Fitting a nanobody to an HNH endonuclease domain-containing protein

How does a binder grip a surface that is greasy in one place and charged right beside it? This site, on an AI2M/AI1M-like HNH endonuclease domain-containing protein from Bacillota, pairs a hydrophobic helical patch with a loop where tryptophan and cysteine sit among lysines and glutamates.

The target sequence is: MIHKQKFYLKKPTLGLRLKNNKCEWCGKETNNLKVYQVKKLKDLIDEYAWHVFMKSINRKTLVVCNECFEKINNSNEE

The starting nanobody is: QVQLQESGGGLVQAGGSLRLSCAASGSISSFYYMGWYRQAPGKQREFVAISIEFLNPYAGSVKGRFTISRDNAKNTVYLQMNSLEPEDTAVYYCNVAYDGRDYWGQGTQVTVSA

The two are predicted to dock like this:
Amino acid sequence: MIHKQKFYLKKPTLGLRLKNNKCEWCGKETNNLKVYQVKKLKDLIDEYAWHVFMKSINRKTLVVCNECFEKINNSNEE
Amino acid sequence: QVQLQESGGGLVQAGGSLRLSCAASGSISSFYYMGWYRQAPGKQREFVAISIEFLNPYAGSVKGRFTISRDNAKNTVYLQMNSLEPEDTAVYYCNVAYDGRDYWGQGTQVTVSA
Repeated sequence: MIHKQKFYLKKPTLGLRLKNNKCEWCGKETNNLKVYQVKKLKDLIDEYAWHVFMKSINRKTLVVCNECFEKINNSNEE
Repeated sequence: QVQLQESGGGLVQAGGSLRLSCAASGSISSFYYMGWYRQAPGKQREFVAISIEFLNPYAGSVKGRFTISRDNAKNTVYLQMNSLEPEDTAVYYCNVAYDGRDYWGQGTQVTVSA
């Protein structure tokens, strides 16, 4: 279920998202989550799916499981 | 564990349309993330479209021309490709990310002639 109407609710804080116990990329349920962060969304090119996804949800952070965190960082460093 | 089978590729004239399908099978029947990537000769594999959280992000080069959809009951994802251009020529790969792992199909060739 997508986040409910932003016009009527405060945007969830990063802390609340970390407490959801869910990877925002692969859906894995876990309490071992990491934060992937970019400086500016406008500087991202449409090369990586997770960057396009972050732009689509207008968030500079993505809360992910350890496996997805490693995948994203390894891919970006190539 | 998870097996993916792509279909629907082929040769098509520029301006034409194709619909790709990817059926998933194996130890799990419902997936959070399903998507499409492609790789042209001499280039790296690139993101095309994904279905995640009921959102459908697209690569800029295909936005407005390609539509991803899925049937969760069949664990199948589709890629409707319209207004095809020669630059869309590539092997198209189905991808599933689930439980911290990536699964890939064998690929299906799409060739767009001028």

Residues are numbered sequentially along each chain, not by an antibody scheme. All structures and effects here are computed rather than measured, with each outcome drawn from a comparison of predicted interfaces.

At the start, binder Y32 and Y33 in CDR1 lie against the target loop around W25. Binder F47, I50, I52 and P57 together cover target W25, A49, V52 and F53, while CDR3 meets target C26, K28 and K71. Each candidate is made from the incumbent, the best design so far, and compared with it.

What does L55->G do in CDR2? Prediction: the candidate binds worse. The leucine grazes target F53, S56 and I57, and with glycine the complex cannot be modelled with confidence. Lost hydrophobic cover or a floppier loop could be responsible.

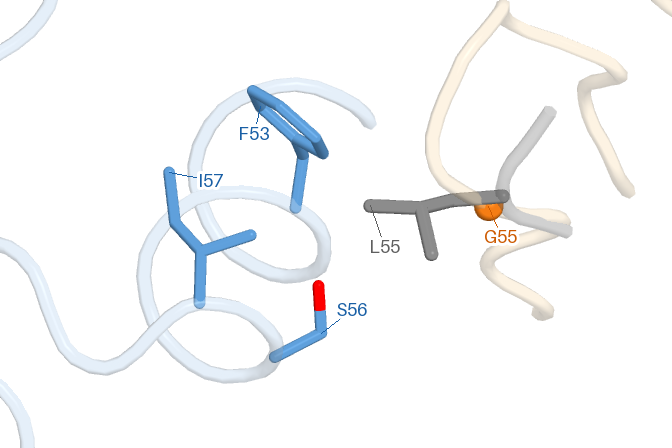
L55->G, with the old side chain in gray, the new residue in orange and target F53, S56 and I57 in blue. Dashes in these pictures mark polar contacts in a single prediction; only those that persist from model to model count as bonds in the text.

How does I50->V + G100->E fare? Prediction: the pair is very harmful. Binder I50 rests on target W25 and A49, while G100 in CDR3 brushes target C26, K28, C65 and E67. No reliable binding arrangement emerges, and this candidate alone cannot divide the blame.

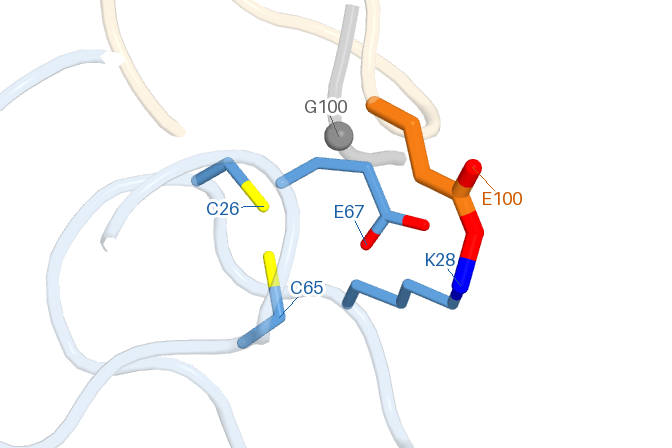
G100->E beside target C26, K28, C65 and E67.

What about G100->D? Prediction: binding is far worse, and the nanobody's placement becomes uncertain. Aspartate adds a side chain where glycine only skims the target near C26. Space may be short there, or CDR3 may need a backbone shape that glycine adopts most easily.

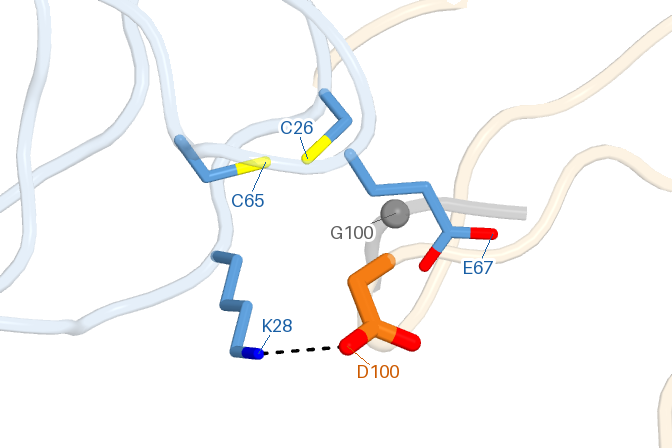
G100->D with target C26, K28, C65 and E67.

What happens with G100->E on its own? Prediction: it is very harmful. Glycine's light contacts again give way to an uncertain complex. This mutation is enough to account for the earlier pair's result, leaving the effect of I50->V unknown.

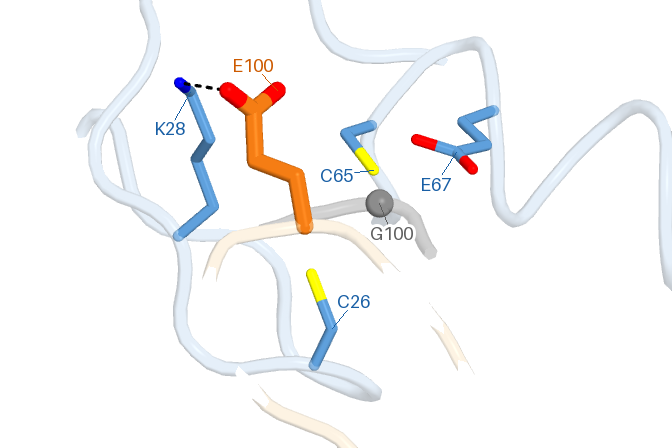
G100->E near target C26, K28, C65 and E67.

How does the opposite charge, G100->K, compare? Prediction: this candidate also binds far worse. Lysine could in principle pair with target E67, one of glycine's neighbours, but no convincing complex forms. Since both charges fail, simple repulsion is an unlikely explanation.

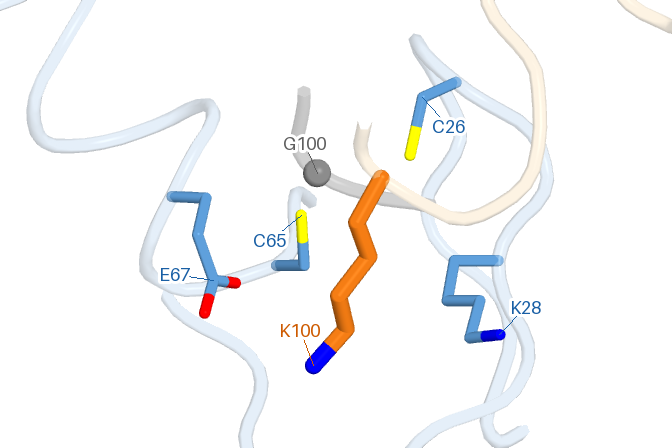
G100->K alongside target C26, K28, C65 and E67.

What comes of L55->M + Y98->D? Prediction: together they do considerable harm. Binder L55 sits lightly on the target helix, and Y98 hardly reaches target C26. With no trustworthy structure for the candidate, these faint contacts do not explain the loss or single out either mutation.

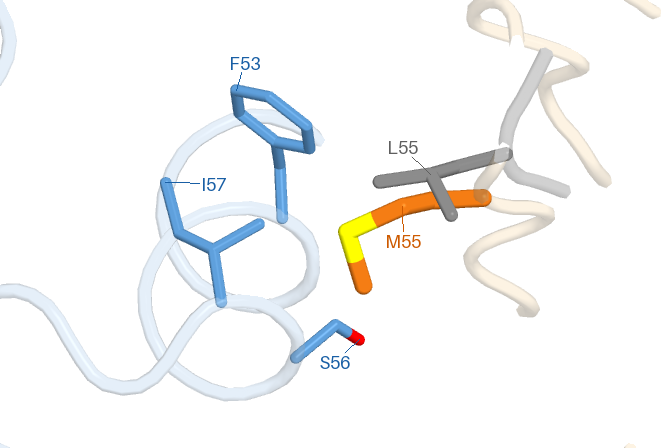
L55->M beside target F53, S56 and I57.

What is the effect of D102->G in CDR3? Prediction: binding is worse. The aspartate lies against target K71 and forms a salt bridge with it. Glycine cannot supply that charge pair, which may be why the nanobody no longer has a well-defined position.

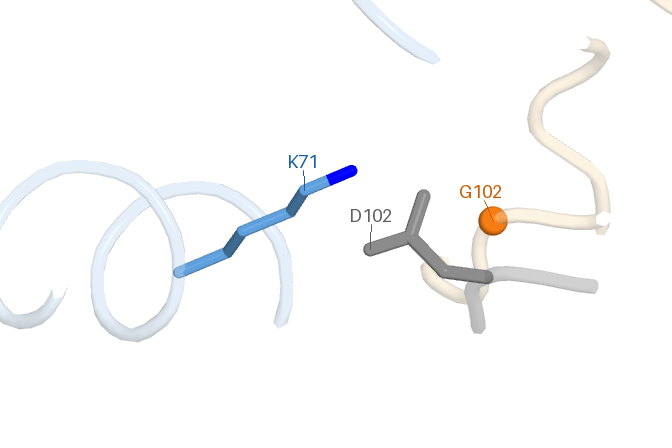
D102->G with target K71.

How does A97->F play out in the same loop? Prediction: it is strongly harmful. Alanine's methyl group sits against target C26, whereas the phenylalanine version cannot be placed reliably. The ring is probably too large for the space.

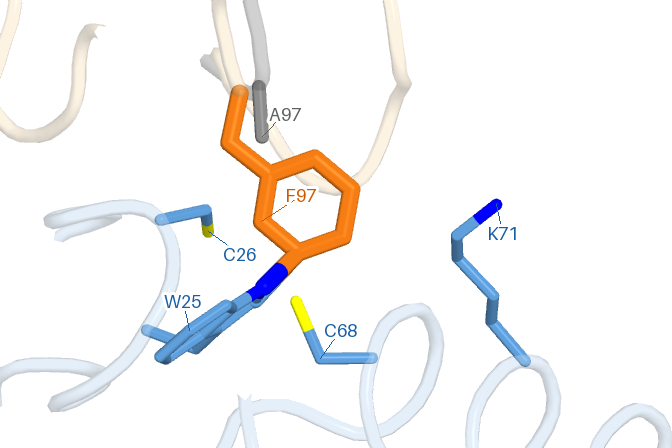
A97->F among target W25, C26, C68 and K71.

What does an uncharged replacement, G100->L, do? Prediction: the candidate binds far worse, with no dependable fit near target C26. Acidic, basic and hydrophobic replacements have all failed, suggesting that glycine's small size or backbone freedom is what counts.

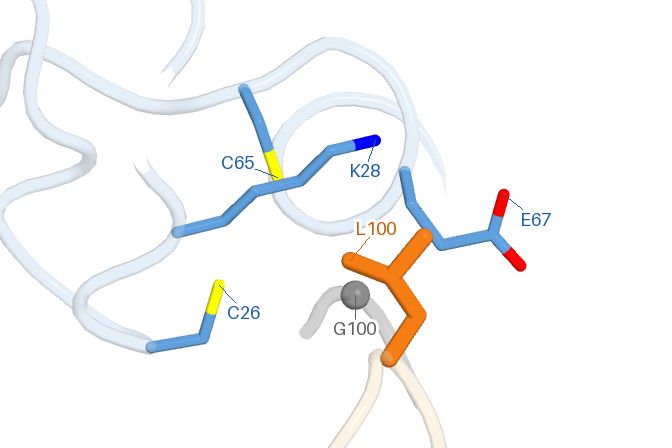
G100->L beside target C26, K28, C65 and E67.

What follows from Y58->F in CDR2? Prediction: it is harmless, with binding about the same. Tyrosine grazes target V52, and phenylalanine grazes V52 and D46, so the hydroxyl seems dispensable. The starting design is still the incumbent.

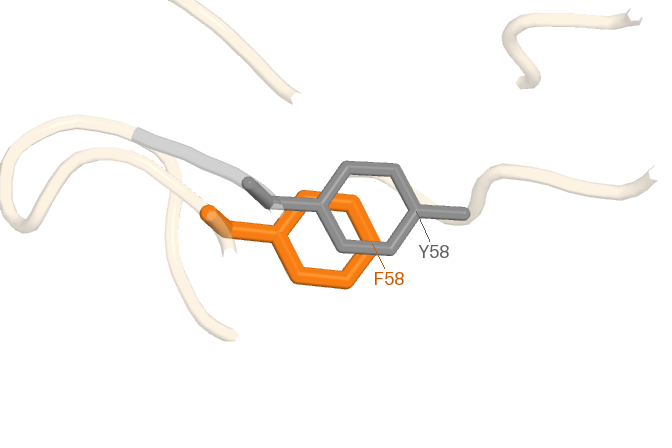
Y58->F, with no target residue close enough to draw.

How does P57->L + A97->V fare? Prediction: the pair is helpful, and this candidate becomes the incumbent. Binder L57 keeps proline's partners, target V52 and F53, and V97 stays on target C26. Nearby, binder D99 gains a salt bridge to target K28. Somewhat larger aliphatic side chains may fill these spaces more snugly, though neither mutation can be credited separately.

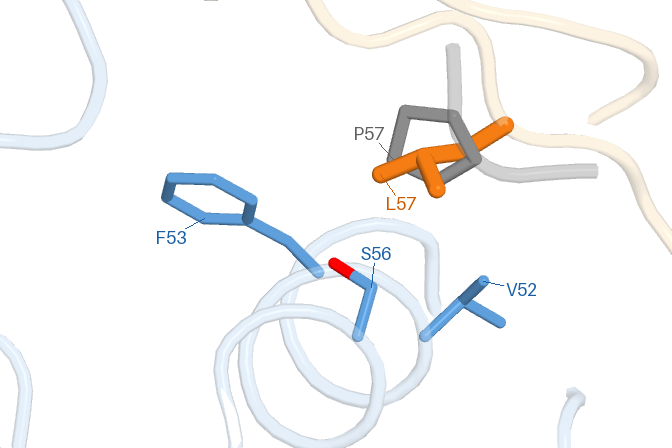
P57->L with target V52, F53 and S56.

What does Y33->R do in CDR1? Prediction: the candidate binds better, and the mutation is carried forward. Like tyrosine, arginine leans on target W25, but it also hydrogen bonds to that residue's backbone. Its long stem and polar tip suit this double role.

The surrounding interface shifts too. Binder F47 reaches target Y48, D99 hydrogen bonds to the backbone of target E29, and G100 makes a backbone-to-backbone hydrogen bond with target C26. In exchange, binder I50 leaves target A49, and D99 gives up its packing and salt bridge with target K28. A closer hold on the loop's backbone plausibly outweighs those losses.

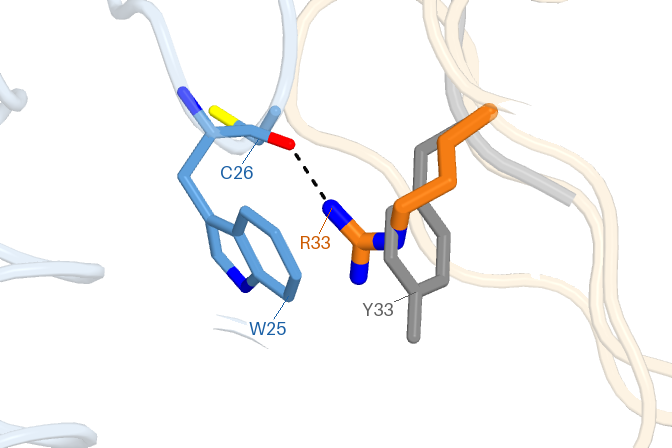
Y33->R beside target W25 and C26.

What about R33->Y + E53->F? Prediction: binding is far worse, and no credible complex emerges. The reversion removes the arginine that bonds to target W25, while binder E53 has no consistent target contact to lose. Giving up arginine probably contributes, but the new phenylalanine's share is unknown.

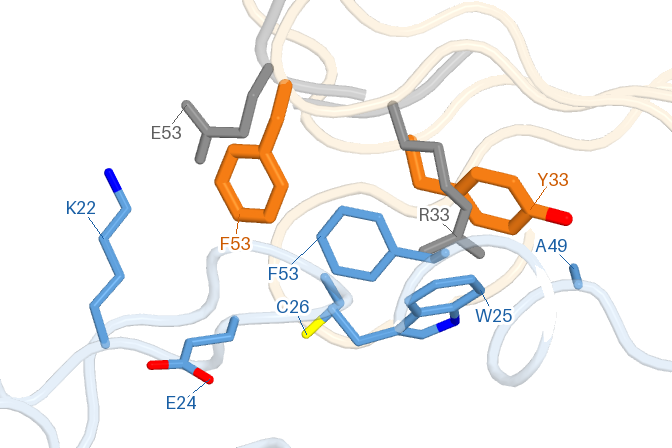
R33->Y + E53->F with target K22, E24, W25, C26, A49 and F53.

What happens with L55->Y? Prediction: it is helpful, giving a new incumbent. By this stage the leucine rests on target F53. Tyrosine keeps that contact and extends over target S56 and I57, while binder L57 gains contact with target W25. A broad ring seems to cover the helix more fully, consistent with the earlier loss on changing to glycine.

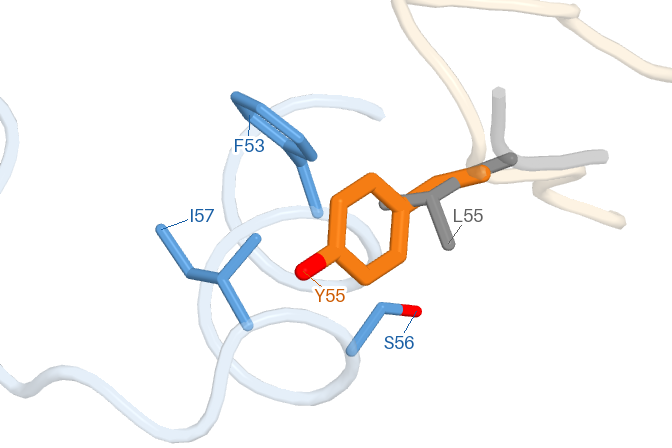
L55->Y alongside target F53, S56 and I57.

How does R33->T compare? Prediction: it binds worse, so arginine stays. Threonine still hydrogen bonds to the backbone of target W25 but no longer packs against the residue. Binder Y32 also loses a hydrogen bond to the backbone of target E24, Y55 loses target S56, and L57 loses target W25, although binder D99 regains its salt bridge to target K28. The hydrogen bond at position 33 apparently works best with packing alongside it.

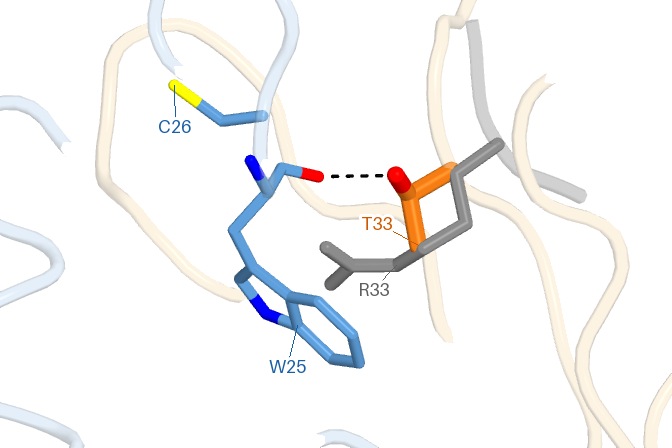
R33->T near target W25 and C26.

What is the effect of Y58->S? Prediction: it is harmless but brings no clear gain, so the incumbent stands. Serine, like tyrosine, only brushes target V52. Binder I50 regains target A49, and L57 trades target W25 for S56, shifts that seem to balance out.

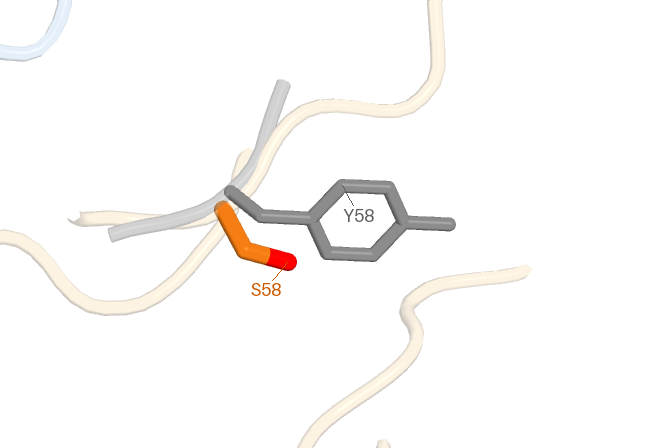
Y58->S, with no target residue near enough to show.

The best design overall carries Y33->R + L55->Y + P57->L + A97->V. It is predicted to bind far better than the start, with a confidently modelled interface.

Its sequence is: QVQLQESGGGLVQAGGSLRLSCAASGSISSFYRMGWYRQAPGKQREFVAISIEFYNLYAGSVKGRFTISRDNAKNTVYLQMNSLEPEDTAVYYCNVVYDGRDYWGQGTQVTVSA

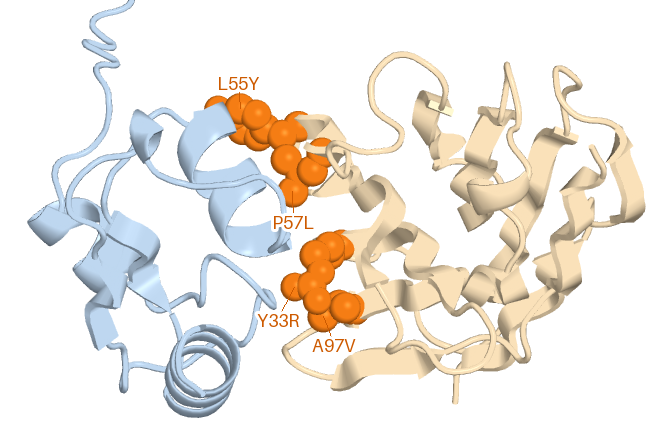
The whole final complex, with the target in pale blue, the binder in pale orange and side chains that differ from the start as orange spheres.

The predictions favor a binder that covers the target's hydrophobic patch while hydrogen bonding to the backbone of the adjacent loop. The cover comes from aromatic and aliphatic side chains: binder F47 on target Y48, A49 and V52, binder I50, I52 and L57 around target W25 and F53, and the broad ring of binder Y55 across target F53, S56 and I57.

Along the loop, binder Y32, R33, D99 and G100 bond to the backbone of target E24, W25, E29 and C26, respectively. Position 33 does best with a long side chain that both packs and hydrogen bonds, position 97 suits a compact aliphatic group against target C26, and position 58 is tolerant.

The predictions argue against replacing binder G100, putting a bulky ring at 97, shortening R33 or stripping the side chain from 55. They also favor keeping D102, although its salt bridge to target K71 is not among the final design's contacts.